The target is a DUF4440 domain-containing protein from Stappiaceae.

Target sequence: MSLKDEIAGIGVEFAAALNSKNAAGVAAHYTDDCAVMAPGAPRVDGRSGVQAYWQAAIDAGLANVALNTVEVQDFGDTASEVGTLAGSLGDTALQGKYIVLWRKTGEGWRLHRDIWNFDA

Starting minibinder sequence: NKREEFEEMLRILGENGIDAESFIKKFFAKNGFPYESLDEFVFGDDDDDDESEEGKRRKKFKKPLRYLLVFLLQVARIILRRLLRQ

A model of the two together, with the target as the first chain:
Amino acid sequence: MSLKDEIAGIGVEFAAALNSKNAAGVAAHYTDDCAVMAPGAPRVDGRSGVQAYWQAAIDAGLANVALNTVEVQDFGDTASEVGTLAGSLGDTALQGKYIVLWRKTGEGWRLHRDIWNFDA
Amino acid sequence: NKREEFEEMLRILGENGIDAESFIKKFFAKNGFPYESLDEFVFGDDDDDDESEEGKRRKKFKKPLRYLLVFLLQVARIILRRLLRQ
């Protein structure tokens, strides 16, 4: 199994946690000292802050999240991923793209730096 | 002005199937604050140095409220951009 396949598999689990409204499960995929950089917002630091961010998105009605890994580069204990995202809020389709810097931990790969924006 | 921008956000979202005001009202109720205090949290002065029990409770509420409002604003911006492209 390639690193790309492994990271894409975690992306599927991440999206599934979001779609099941499990903000704690989403946050568990991040490192302790992670950062999330959402469009139009200041950086959110740390797993508990990231959980609060995703809980707010879920509460607002975020649904039907799908992530598609486009490429992965292997830097040893760090990897970079470029991907596309899809989702919905009410009748509004959400589409965009992201970069994630991944960190290999003793428990597996975790999201360390996560930035995205919307296509339109 | 900030009040007009907020009301425009609610209108854009509402016309597109997202009753954001209902979400925000529920969020206030869930956290034990009256919806009437929204202006205070969103447009009012920062009181982050209030160490009283009420000040601490308001501080714990203010951060997730901000996350919710920013997310809704981004969706409203997506909707507006799509309308302007048509």

All structures and binding effects described here were predicted by computer, not measured.

The first variant, Y67R, was predicted to bind much more weakly than the starting design. Tyr67, on the binder's fourth helix, had rested against the target's Val44, Ala52 and Tyr53, whereas with arginine no reliable complex could be modelled. A flexible, charged side chain was probably a poor substitute for an aromatic ring on this largely nonpolar patch.

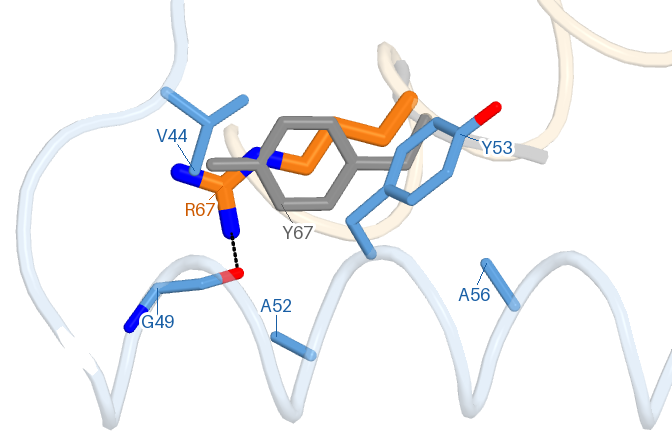
Y67R near target Val44, Ala52 and Tyr53, with the old side chain in gray, the new one in orange and target residues in blue. Each close-up shows one of several predicted models, with close polar atoms joined by dashes; the text follows the consensus of the predictions, so the two can differ.

L72A, on the same helix, scored below the starting design. Leu72 had only grazed target Ala60 and Leu89, yet the alanine variant could not be placed on the target with confidence. The leucine's bulk may have supported neighboring side chains or the binder's own fold.

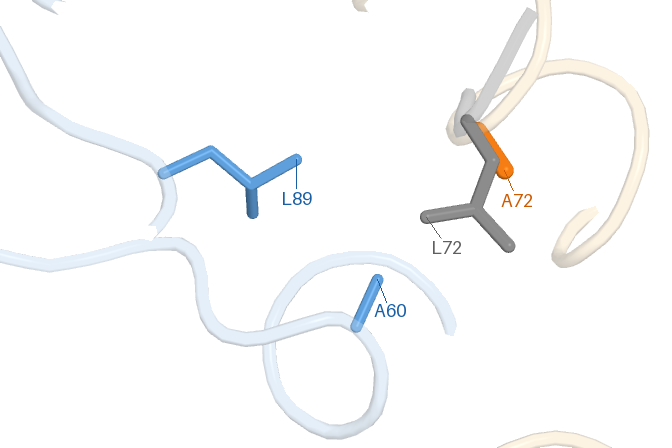
L72A beside target Ala60 and Leu89.

P64T was predicted to be helpful and became the baseline. Pro64 had brushed target Ala56, and Thr64 lightly touched both Ala52 and Ala56. Elsewhere, binder Phe27, Leu68 and Arg81 gained contacts with target Asp59, Ala56 and Ala120, respectively. Proline constrains the backbone and lacks an amide hydrogen, so replacing it may have let the fourth helix settle more closely against the target.

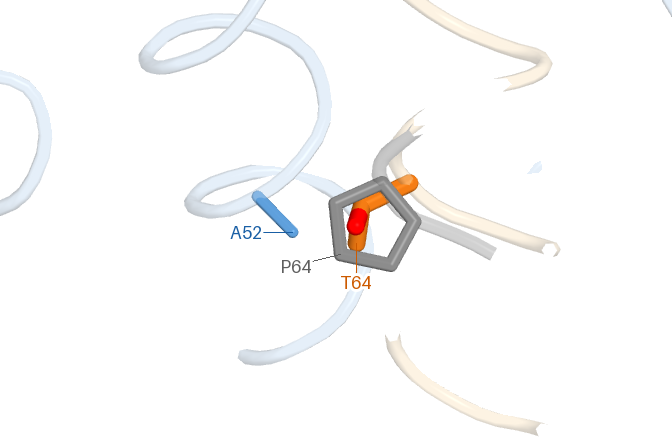
P64T beside target Ala52.

With R66K+L68V, predicted affinity was lower than the baseline's. Lys66 kept the arginine's contact with target Pro42, but Val68 reached only Ala56, where leucine had also covered Ala60. Binder Tyr67 lost target Ala52 and binder Leu72 lost Ala60, while the contact with target Asp59 passed from Phe27 to Phe23. Valine, shorter and less suited to helices, was the likelier cause, though the pairing left this uncertain.

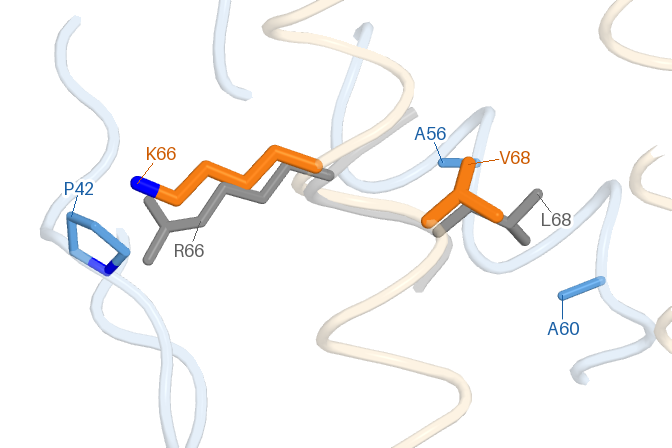
R66K+L68V with target Pro42, Ala56 and Ala60.

K59R+L68M scored far above the baseline and replaced it. Binder position 59 made no lasting contact with the target as either lysine or arginine. Met68 lay against target Asp59 and Ala60, where leucine had met Ala56 and Ala60, and binder Phe71 exchanged target Ala57 for Leu94. Methionine's long, flexible side chain may have fitted this helical surface better, but neither mutation was tested alone.

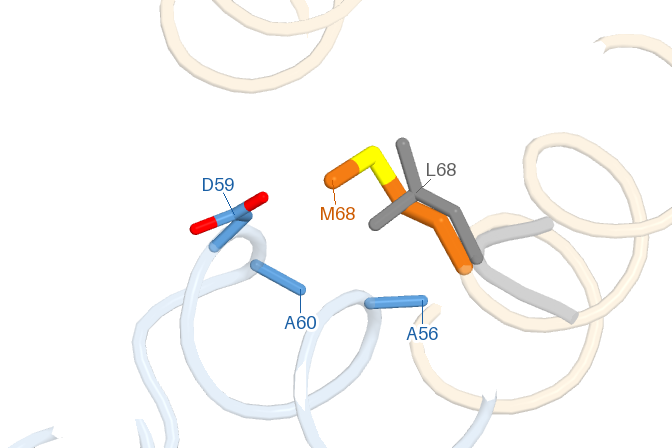
L68M with target Ala56, Asp59 and Ala60.

Q74A was predicted to be very harmful. Binder Gln74 had leaned on target Pro39, whereas alanine only skimmed Pro39 and Phe118. Binder Ile78 also lost target Ala120, and Phe71 slipped from Leu94 back to Ala57. Although glutamine has a polar tip, its methylene groups can cover nonpolar surface, and removing them probably left a gap.

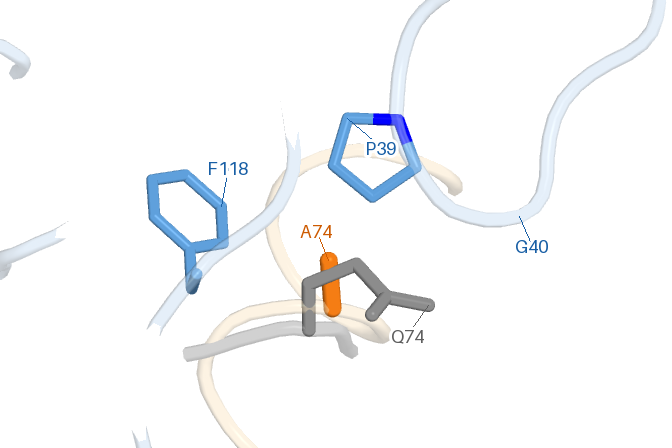
Q74A with target Pro39, Gly40 and Phe118.

E7D, on the binder's first helix, also scored far below the baseline. Neither side chain had a persistent target contact, so no direct interaction explained the result. Binder Tyr67 lost target Ala52 and Tyr53, and Met68 lost Asp59. New contacts, including a backbone hydrogen bond between binder Asn16 and target Asp91, evidently did not compensate. Aspartate favors helices less than glutamate does and may have disturbed the fold.

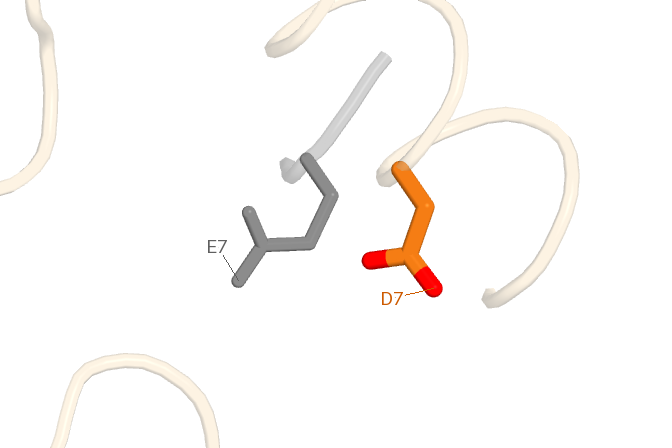
E7D, with no target residue close enough to be drawn.

The F23I variant was predicted to bind more tightly and was carried forward as the baseline. On the binder's second helix, Phe23 had touched target Ala60 and Gly61. Isoleucine kept only Ala60, while binder Lys30 gained close packing against target Asp59. The smaller hydrophobic side chain perhaps let this helix sit more comfortably.

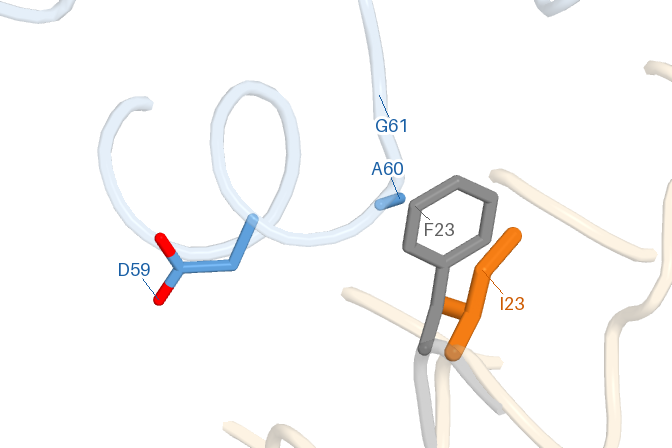
F23I with target Asp59, Ala60 and Gly61.

Predicted affinity was far lower for I23F+R82Y. In the baseline, Ile23 had touched target Ala60, and Arg82, late in the fourth helix, had hydrogen-bonded to the backbone of target Ala93. The variant yielded no dependable binding geometry. Because restoring Phe23 merely recreated the previous baseline, which had modelled well, Tyr82 was probably responsible for most of the damage, perhaps through its rigid bulk.

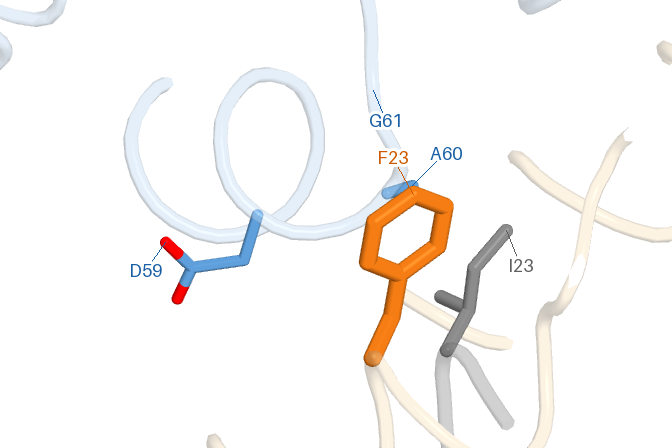
I23F with target Asp59, Ala60 and Gly61.

R82V was predicted to be harmless, and the baseline stayed as it was. Valine gave up the hydrogen bond to target Ala93 and made no regular contact in its place. That bond apparently contributed little, as is common when water can replace an exposed polar interaction.

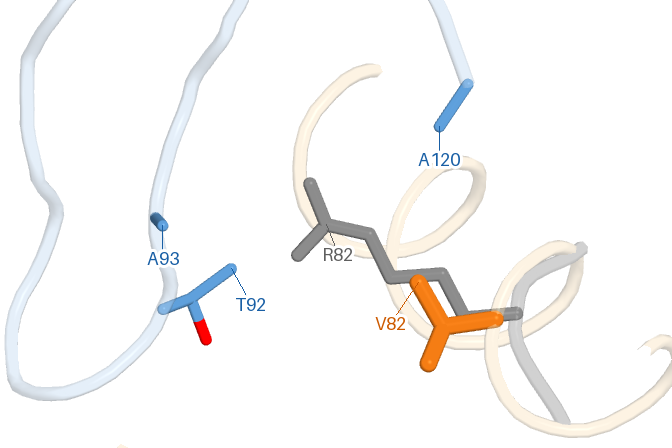
R82V near target Thr92, Ala93 and Ala120.

R82Q likewise scored about level with the baseline and was not adopted. Glutamine made only glancing contact with target Ala93 in place of the hydrogen bond. Together with valine, it suggested that the trouble with tyrosine lay in adding the ring, since the arginine was dispensable.

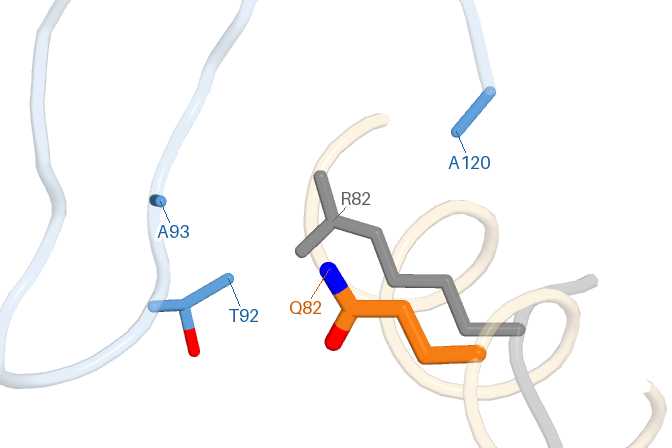
R82Q near target Thr92, Ala93 and Ala120.

R66I+V75L was predicted to bind far more weakly. Ile66 lost the arginine's faint contact with target Pro42. Val75 had nestled against Leu89, Thr92 and Leu94 on the target's strands, but leucine missed Leu94 despite being larger. Binder Leu72 also lost target Ala60, while Thr64 moved onto Ala52. The strand surface may have suited valine's compact shape, although either mutation could have caused the drop.

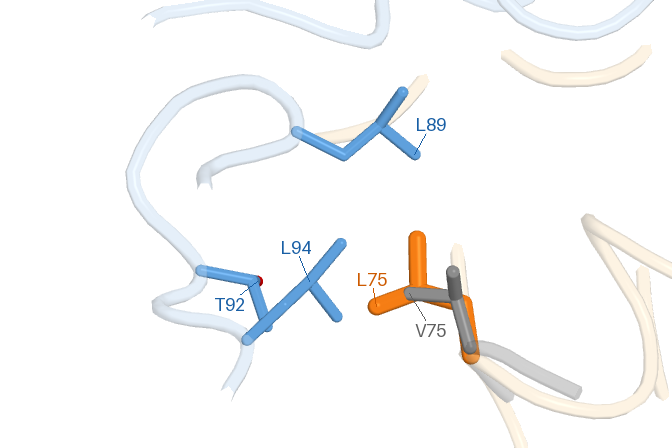
V75L with target Leu89, Thr92 and Leu94.

I18P+R66T scored below the baseline. Pro18, in a binder loop, kept the isoleucine's contact with target Leu89, while Thr66 no longer reached target Pro42, and binder Leu72 again lost Ala60. Proline may have strained the loop, or threonine, which like isoleucine branches close to the backbone, may have unsettled the fourth helix. The pair could not distinguish these explanations.

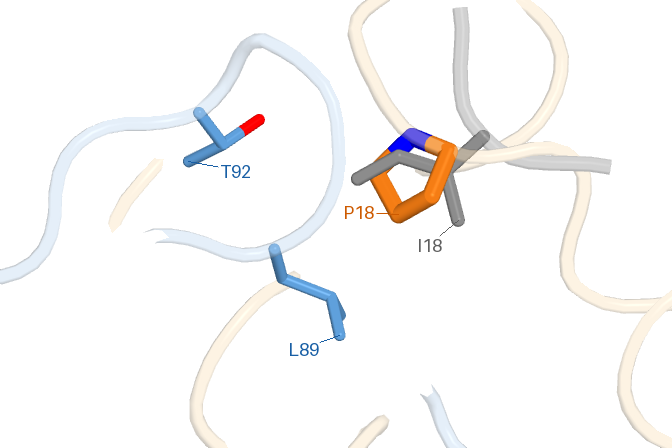
I18P with target Leu89 and Thr92.

V70H left predicted affinity essentially unchanged and was not kept. Binder Val70 had sat against Gly40 and Ala41 in a target loop. Histidine hydrogen-bonded to the Gly40 backbone and touched Ala41 and Pro42. The new bond may only have repaid the cost of stripping water from the polar ring.

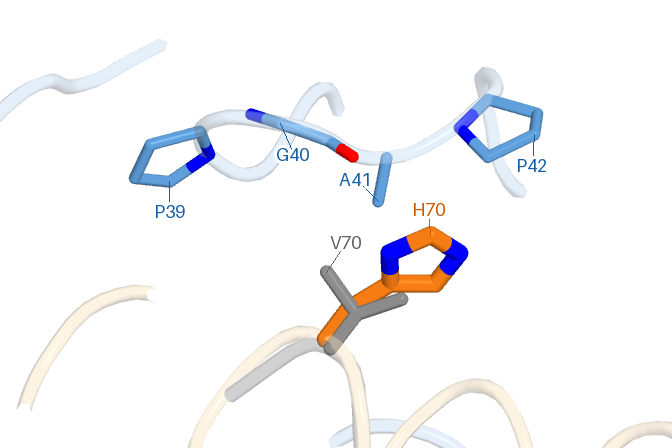
V70H with target Pro39, Gly40, Ala41 and Pro42.

On its own, R66K was predicted to be neutral, so Arg66 remained. Lysine lost the slight contact with target Pro42, which therefore seemed unimportant. This also pointed to Val68 as the weakness in R66K+L68V, although that variant had been built on an earlier baseline.

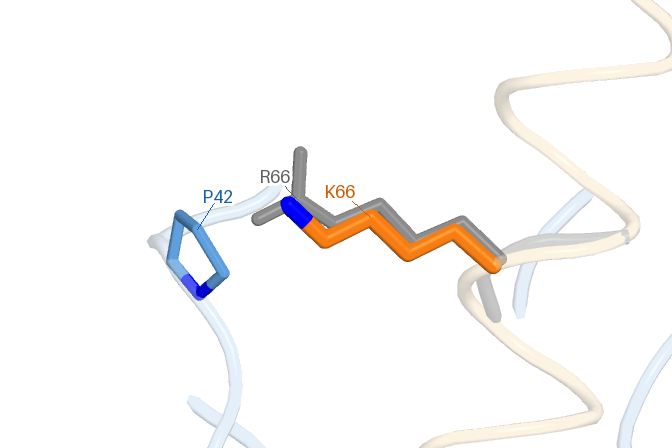
R66K beside target Pro42.

F71M scored about the same as the baseline and did not displace it. Binder Phe71 had spanned target Ala60, Leu62, Leu89 and Leu94, whereas methionine met Ala57 and Leu89. Binder Leu72 shifted from target Ala60 to Leu89, Val75 lost Leu94, and Ile79 lost Thr92. The contacts did not explain this tolerance, but a large, flexible hydrophobic side chain may have filled the site adequately. The result also cautioned against blaming earlier declines on any one of these lost contacts.

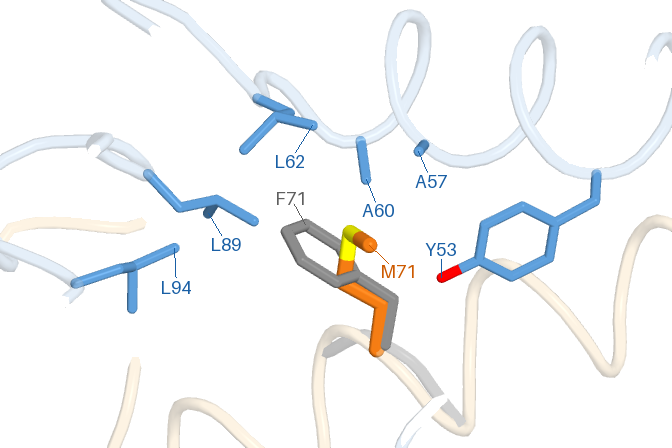
F71M with target Tyr53, Ala57, Ala60, Leu62, Leu89 and Leu94.

The best design overall carried F23I+K59R+P64T+L68M. It was predicted to bind much more tightly than the starting design, with a confidently modelled interface.

Final sequence: NKREEFEEMLRILGENGIDAESIIKKFFAKNGFPYESLDEFVFGDDDDDDESEEGKRRRKFKKTLRYMLVFLLQVARIILRRLLRQ

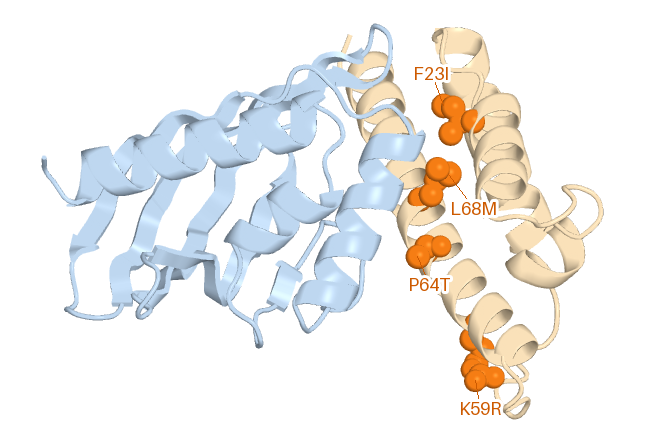
The final complex, with the target in pale blue, the binder in pale orange and side chains that differ from the start as orange spheres.

For this target, the predictions favored a largely hydrophobic face on the binder's fourth helix. Its best-supported features were tyrosine at 67 against target Val44, Ala52 and Tyr53, leucine at 72 near Ala60, and glutamine at 74 against Pro39 and Phe118. Position 71 accepted either phenylalanine or methionine near target Leu89, and threonine was preferred to proline at 64. Methionine at 68, against target Asp59 and Ala60, and valine at 75, against Leu89, Thr92 and Leu94, were favored on the less certain evidence of paired mutations, as was Arg59 away from the interface.

On the binder's second helix, the predictions preferred isoleucine to phenylalanine at 23, beside target Ala60. Binder Phe27 and Lys30 met target Asp59, the lysine through a salt bridge, and Ile78 and Ile79 extended the interface to target Phe118, Ala120 and Thr92, though none of these was varied. Binder positions 66, 70 and 82 tolerated some substitutions, and hydrogen bonds from the latter two brought no clear predicted gain.

The predictions argued against arginine at binder position 67, alanine at 72 or 74, aspartate at 7 and, probably, valine at 68 and tyrosine at 82. R66I+V75L and I18P+R66T were disfavored as pairs. Overall, they favored side chains sized to fit the target's nonpolar patches, held on well-formed helices.